Side-chain requirements for a minibinder to a Spy/CpxP family chaperone

The starting design was a largely helical minibinder of 80 residues, modelled with its first and third helices against an arginine-rich surface of a Spy/CpxP family protein refolding chaperone from a Hyphomicrobiales bacterium. All structures and effects on binding described here were computed, and none was measured in a laboratory.

Target sequence: MIEHVQHSGEKRWHGPRRAMSAEDRAAFLDARIAGVKAGLQLSAEQEKLWGPVESTVRDLGKKWGDRFAARREEWQKRREAMKDNKEPPAIDHVDRLRKRADNLAERAADMKRFADAAQPLYATLDEGQKRRLQTLIGHRRSGMMHRWHNRDRDDGPRRG

Starting binder sequence: DKIFDIKNLSKEEKEELYSFAQTLVYEIFEFVFDADEAEVIQSIFESVMSQLEEAAEKEPYLSVDELEDLIFDEIEEYLF

Predicted structure:
Amino acid sequence: MIEHVQHSGEKRWHGPRRAMSAEDRAAFLDARIAGVKAGLQLSAEQEKLWGPVESTVRDLGKKWGDRFAARREEWQKRREAMKDNKEPPAIDHVDRLRKRADNLAERAADMKRFADAAQPLYATLDEGQKRRLQTLIGHRRSGMMHRWHNRDRDDGPRRG
Amino acid sequence: DKIFDIKNLSKEEKEELYSFAQTLVYEIFEFVFDADEAEVIQSIFESVMSQLEEAAEKEPYLSVDELEDLIFDEIEEYLF
């Protein structure tokens, strides 16, 4: 359904509608996990192997989600400081380089942790399950909000 | 802060908004992730601009704070 219903007095066009609490982020993650599980149509034996996959995805999603929220708050504070003409913290470029390196290492470790959790289940998947898995995770962000529809739909940038 | 009239933009004003938004998406993404992933950044930027085009029919004004919130919302969609 397109959002043809609008309230001129409501909000600035998206903010409150798109605001996500930690509970909202967890709910969306749970929905994606449930969707992948449902699409795999796991056997009773395979179901026993799903728990570690689910808990790992949930743990990693919470970790990166909490970091996103913290960085968002930090950005807001920086912006408020700039409005008051306060000096932002000095940038230490060597420190910044180290932070990038640490982030890369952490992401690599997270990928390995997920692979380790997923391997037992993956080894049991048949060809049909693997095909559906590829589709279900084909774009990591297939949380499939409206944004991808617009990109795929390049129906002419109506230019006007 | 700065406010854009996104409904009735001249070509020059659209280019200014485009350039500003593109830079801001890049800066926020690097701030959030300590990373520079050009394809992801471009994808987020395109989603942001698509949202602004849709919003222009409903709300003609956009502040920088609102643009930043939209960018963070789109990054969050990328994560989840």

At the centre of the interface, binder Phe31 in helix 1 lay against target Arg71, Glu74 and Trp75, while binder Phe72 in helix 3 met target Phe68, Arg72 and Trp75. Salt bridges surrounded this aromatic core, joining binder Glu30, Glu68, Asp73 and Glu76 to target arginines. Further out, the end of the binder's second helix rested on target Trp13. Each variant was made by editing the best binder so far, termed the incumbent, and was compared with it.

(1) The first variant combined F31L and F72M, and computed binding went down. Met72 kept the partners of the ring it replaced, but Leu31 packed only against target Trp75, giving up packing on Arg71 and Glu74. Thinner coverage of this target helix may have contributed, although the two edits could not be separated.

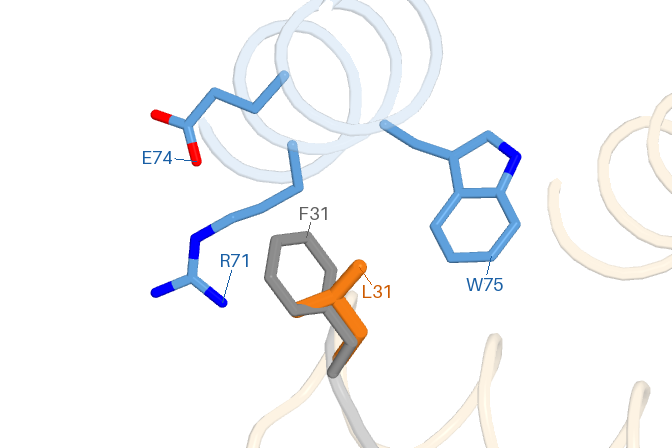
F31L beside target Arg71, Glu74 and Trp75, with the old side chain in gray, the new one in orange and target residues in blue. Dashes in these pictures mark polar contacts in a single prediction; only those that persist from model to model count as bonds in the text.

(2) With F31Y, E59I, F72E and E76M, predicted binding was greatly reduced. The binder could not be placed reliably, so its new contacts were unknown. Plausibly, a carboxylate at binder position 72 suited target Phe68 and Trp75 poorly, and the variant also lacked the acids that had paired with target Arg12 and Arg25.

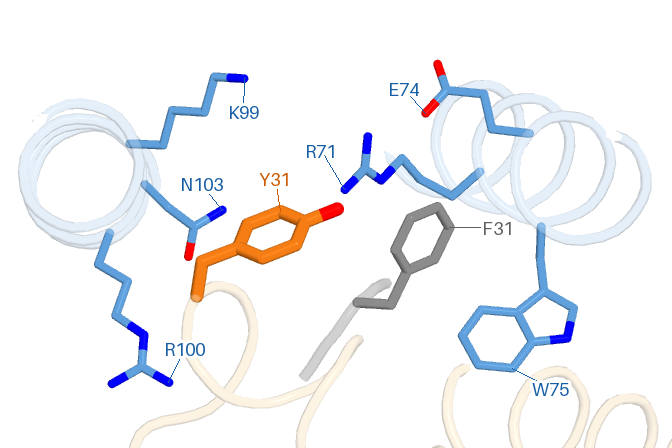
F31Y, with the variant overlaid on the incumbent's pose, near target Arg71, Glu74, Trp75 and Arg100.

(3) E54F, L62Q, V64Q and E76P together sent computed binding sharply down. Binder Glu76 had paired with target Arg25 and lain against Met20 and Phe68, whereas proline made no lasting contact. Gln62 also gave up the leucine's packing on target Trp13. Because proline lacks a backbone amide hydrogen, it may additionally have disturbed helix 3.

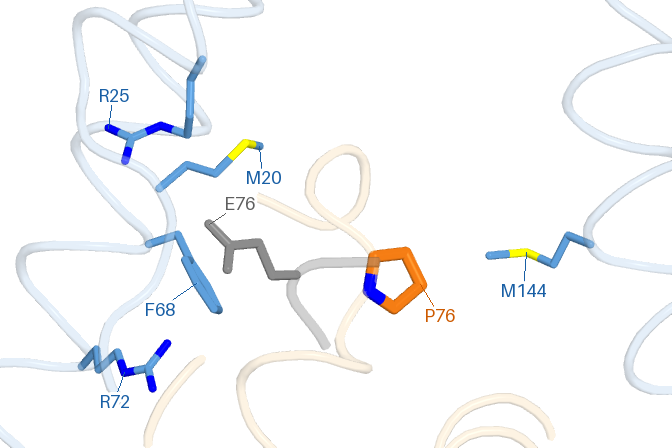
E76P with target Met20, Arg25, Phe68 and Arg72.

(4) The C-terminal edits E77V, Y78W, L79R and F80L left predicted binding essentially unchanged, and were not retained. Arg79 still lay against target Phe68, although its charge approached Arg25. Leu80 moved from target Arg25 and Gly65 to Met20 and Phe28, keeping the backbone hydrogen bond to Arg32. The binder's tail thus seemed able to settle in more than one way.

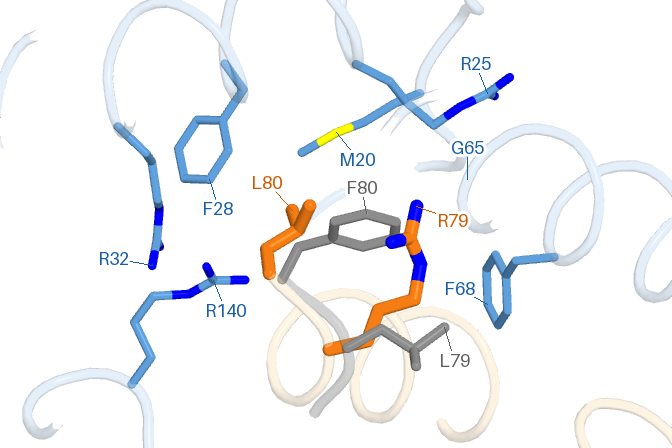
F80L and L79R among target Met20, Arg25, Phe28, Arg32, Phe68 and Arg140.

(5) For E46R, Q51S, E54L and E76R, predicted binding was reduced. Of these positions, only 76 had held a steady contact. Arg76 stayed on target Phe68 but lost the salt bridge to Arg25 and brought positive charge close to Arg72. Charge reversal against so basic a surface was the likeliest cause.

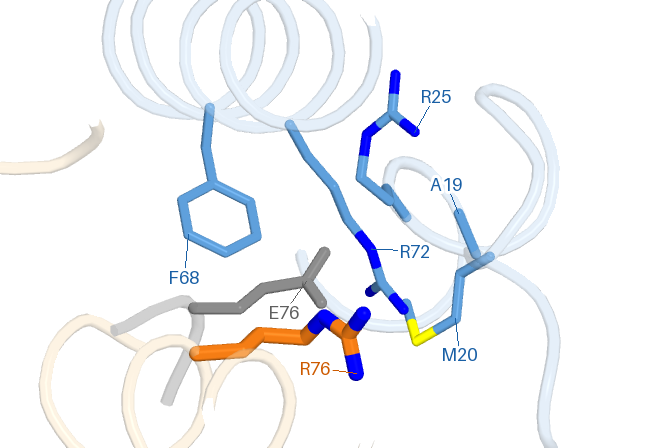
E76R alongside target Met20, Arg25, Phe68 and Arg72.

(6) The next variant carried L24V, Y61W, Y78E and L79I, and computed binding fell steeply. No dependable placement emerged, so contacts could not explain the loss. Binder Leu79 had previously rested on target Phe68, and Leu24 had grazed target Trp75. Both became beta-branched residues, which generally fit helices less well than leucine.

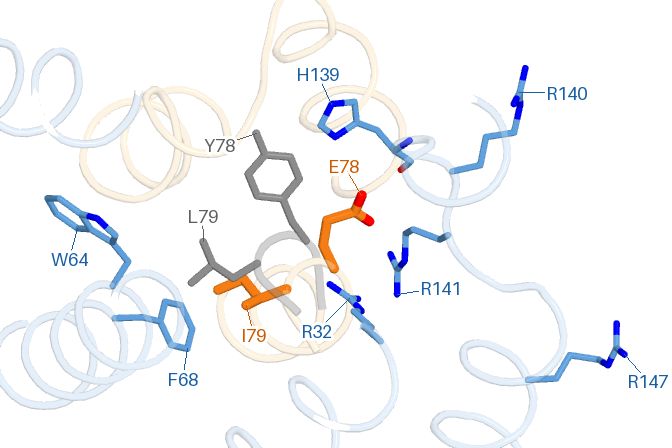
Y78E and L79I shown with target Trp64, Phe68, Arg140, Arg141 and Arg147.

(7) With D73N and L79M, predicted binding was improved, and this variant became the incumbent. Binder Asp73 had formed a salt bridge with target Arg72. Asn73 instead hydrogen-bonded to that residue and to target Arg17, including its backbone. An amide can donate hydrogen bonds as well as accept them, which may suit an exposed loop. Met79 meanwhile added target Trp64 to the existing Phe68 contact, so either edit could have supplied the gain.

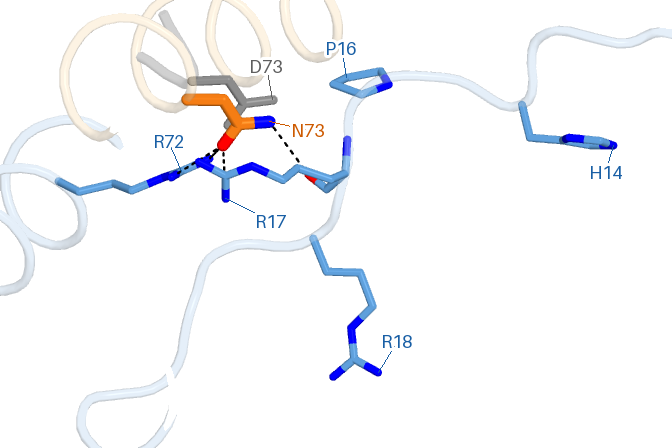
D73N beside target Pro16, Arg17, Arg18 and Arg72.

(8) Computed binding went down with F31L, I44V, S47D and S50D. This time Leu31 retained the phenylalanine's partners, and Asp50 gained a salt bridge to target Arg158, but binder Asn73 lost its hydrogen bond to target Arg72. The contacts gave no clear explanation, though leucine may have covered the same patch less fully than a ring.

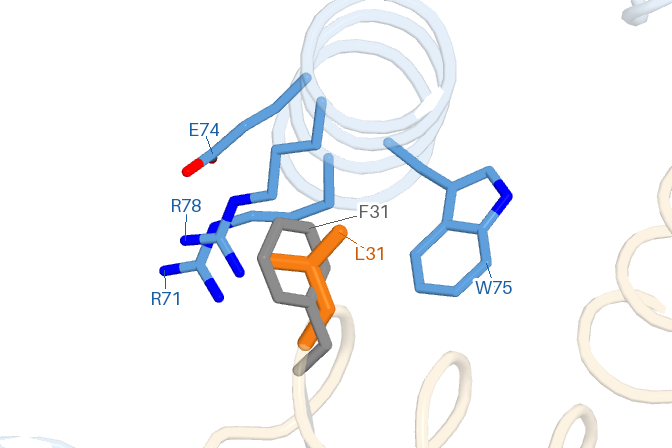
F31L against target Arg71, Glu74, Trp75 and Arg78.

(9) After V40A and Q51E, predicted binding was about the same, and the incumbent stood. Neither helix 2 position had engaged the target steadily, and Glu51 only brushed target Trp13. Binder Glu66 and Leu70 slipped off target Pro16 without evident cost.

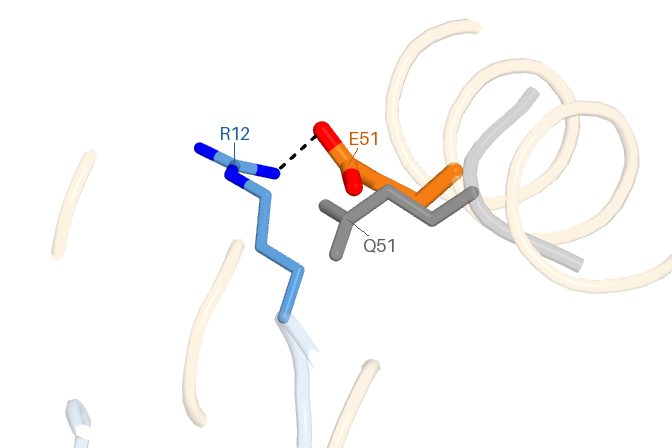
Q51E shown with target Arg12.

(10) The combination of F31M, E66Y, E77L and F80Y reduced predicted binding. Met31 preserved the contacts at its position, and Tyr66 added target Gly15 to its packing on Pro16. However, Leu77 could not maintain the glutamate's salt bridge to target Arg17, and Tyr80 no longer lay against target Arg25. These losses, or removal of the binder's Phe31 ring, could have been responsible.

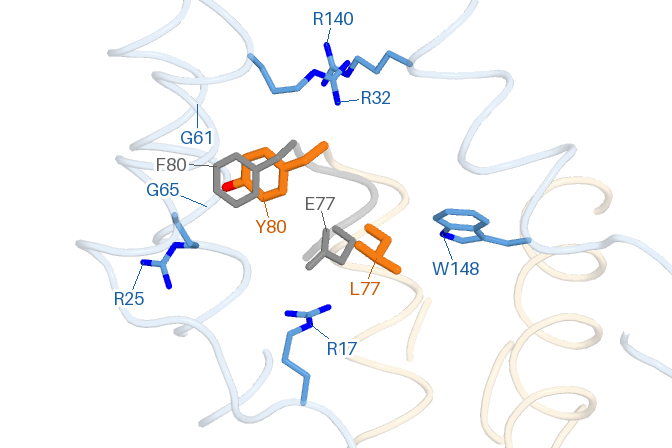
F80Y and E77L with target Arg17, Arg25, Arg32 and Gly65.

(11) When E53R was paired with F72I, computed binding went far down. Binder position 53 had no stable contact before or after. Phe72 had spanned target Phe68, Arg72 and Trp75, whereas isoleucine reached only Arg72. The binder shifted, and its Glu30 lost the salt bridges to target Arg96 and Arg100. A short, branched side chain was probably unable to bridge the two target rings.

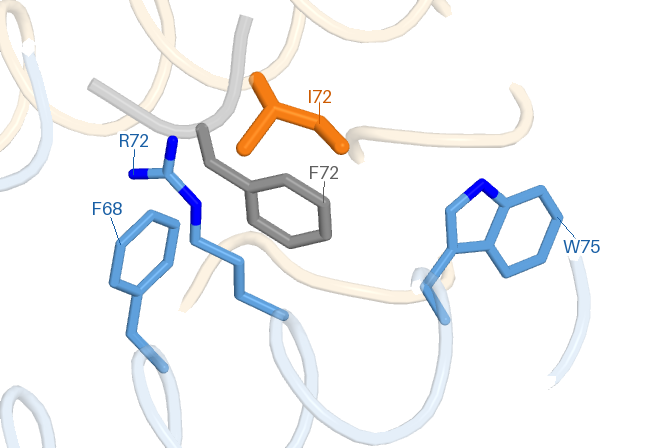
F72I facing target Phe68, Arg72 and Trp75.

(12) E68D and N73Q produced no appreciable change in predicted binding, and the variant was set aside. The shorter Asp68 still hydrogen-bonded to target Trp75 and paired with Arg79. Gln73 kept only the hydrogen bond to the backbone of target Arg17, suggesting that the asparagine's fuller network was not essential.

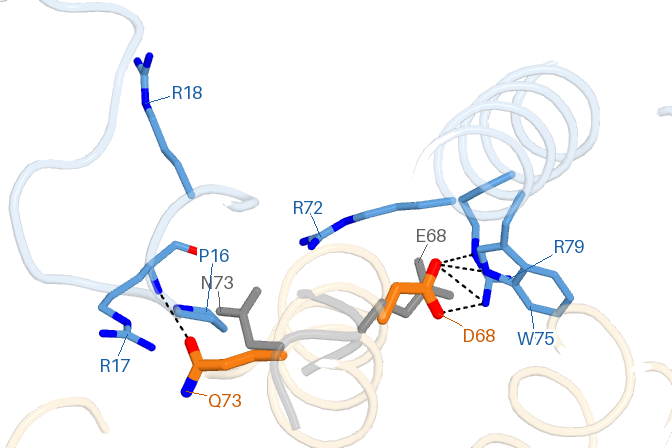
N73Q and E68D near target Arg17, Arg72, Trp75 and Arg79.

(13) In the variant bearing D34N, E53A, E76Q and F80Y, predicted binding was strongly reduced. Gln76 remained against target Met20 and Phe68 but lacked the salt bridge that the incumbent's Glu76 made with target Arg17. Asn34 left target Lys99 and Asn103, and Tyr80 lost the backbone hydrogen bond to target Arg32. The result again pointed to a need for negative charge at binder position 76, without isolating it.

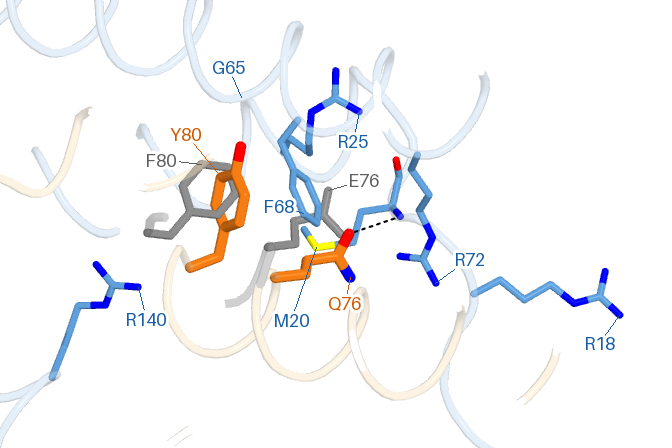
F80Y and E76Q among target Met20, Arg25, Gly65 and Phe68.

(14) With Q22R, K58I, E68D and L70V, computed binding went up, and all four edits passed into the new incumbent. Ile58 lay against target Arg12 and Trp13, as lysine had, but without placing a positive charge beside the arginine. Asp68 kept its polar links to target Trp75 and Arg79 while losing packing on them, Val70 stayed on target Pro16, and Arg22 made no lasting contact. As the binder shifted, its Phe80 took over target Trp64 from binder Met79. Relief of repulsion at position 58 was a reasonable explanation, but an unproven one.

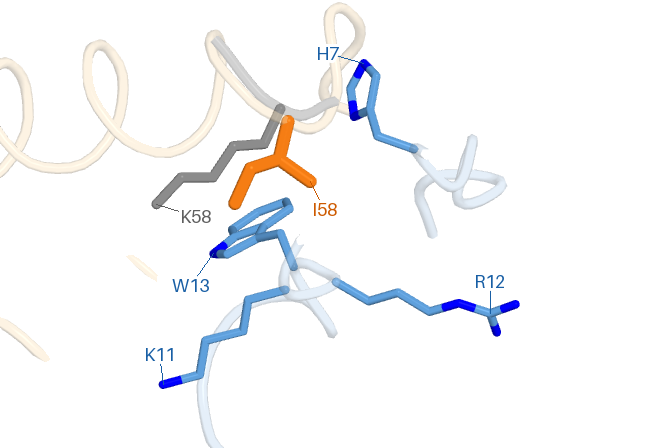
K58I beside target His7, Lys11, Arg12 and Trp13.

(15) M49K, E53K, S63T and E77D left computed binding roughly level, so none was carried forward. The first three positions remained out of steady contact with the target. Asp77 turned a marginal contact with target Arg17 into a salt bridge, but this additional charge pair brought no net benefit.

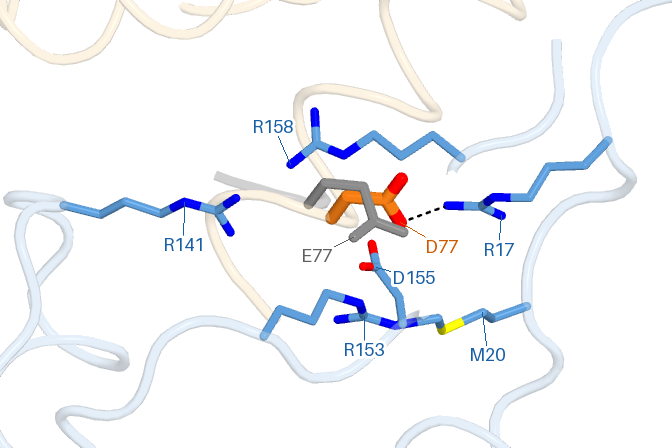
E77D with target Arg17, Met20 and Arg141.

(16) For D34N with D65E, predicted binding was effectively unchanged, and the incumbent was kept. Asn34 held on to target Lys99 while releasing Asn103. Glu65 preserved the salt bridge to target Lys83, added packing on Arg79 and no longer sat close to Glu80. The tolerance of D34N here made it an unlikely sole cause of the loss in variant 13.

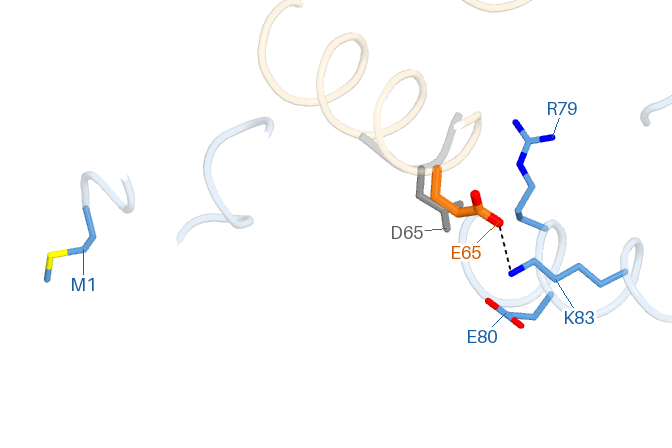
D65E near target Arg79, Glu80 and Lys83.

(17) D34W and E59Y lowered computed binding substantially. Tyr59 rested on target Trp13 as glutamate had, but Trp34 lost the aspartate's contacts with target Lys99 and Asn103 and found no steady replacement. The binder moved, separating its Ile28 from target Trp75 and its Glu30 from target Arg96. The indole may have been too bulky for this loop position.

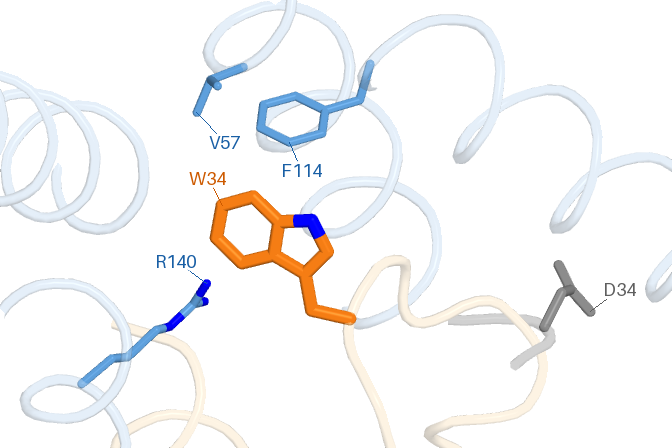
D34W, with the earlier binder overlaid on the new pose, shown with target Val57, Phe114 and Arg140.

(18) With F31L and A35I, predicted binding was reduced. Ile35 gained packing on target Leu104, but Leu31 covered only target Arg71 and Trp75, where phenylalanine had also reached Glu74 and Arg78. As in the other variants containing this leucine, the smaller side chain appeared to be an incomplete substitute for the ring.

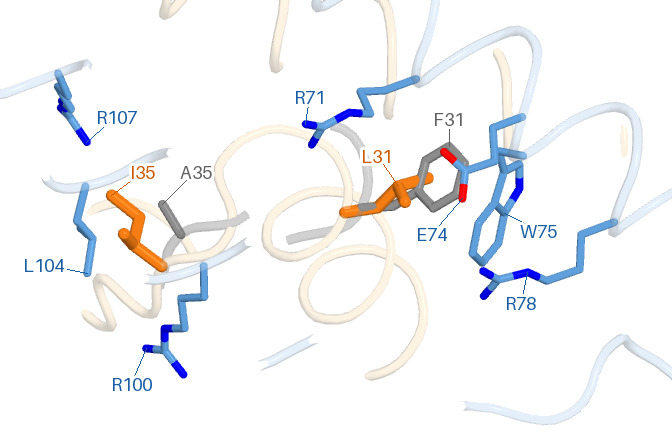
F31L and A35I with target Arg71, Glu74, Trp75, Arg78 and Leu104.

The best design overall was variant 14, which differed from the start by Q22R, K58I, E68D, L70V, D73N and L79M. Its predicted binding was greatly improved over that of the starting design, and its interface was modelled with confidence.

Final binder sequence: DKIFDIKNLSKEEKEELYSFARTLVYEIFEFVFDADEAEVIQSIFESVMSQLEEAAEIEPYLSVDELDDVIFNEIEEYMF

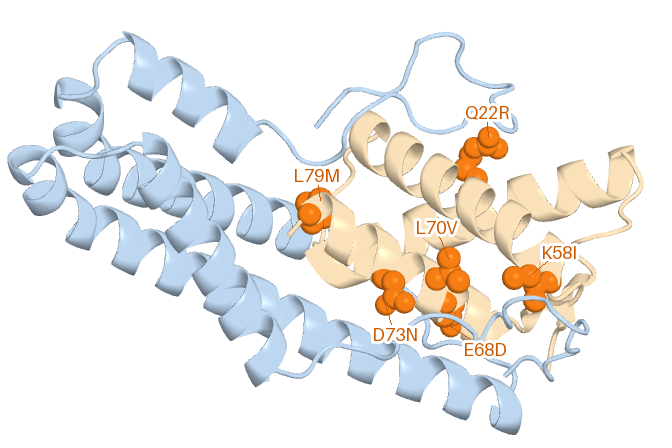
The whole final complex, with the target in pale blue, the binder in pale orange and side chains that differ from the start as orange spheres.

Taken together, the predictions favored an aromatic core bordered by acidic side chains. Phenylalanines at binder positions 31 and 72 covered the target helix bearing Phe68 and Trp75, supported by binder Ile28, Val32 and Ile75. Binder Glu76 combined packing on target Met20 and Phe68 with a salt bridge to a nearby arginine. Every variant that replaced Phe31, Phe72 or Glu76 had lower computed binding, although each also carried other edits. Acids at binder positions 30, 37, 65, 68 and 69 complemented the basic rim, with either aspartate or glutamate accommodated at 65 and 68.

Toward the target's N-terminal loop, the favored designs presented an amide at binder position 73 to target Arg17, and the best also placed a nonpolar residue at 58 beside target Arg12 and Trp13, though neither feature was tested alone. The binder's tail and the non-contacting positions of helix 2 allowed some variation. The predictions argued against smaller or charged replacements for the two central rings, against neutral, basic or helix-breaking residues at position 76 and, more tentatively, against a bulky side chain at position 34.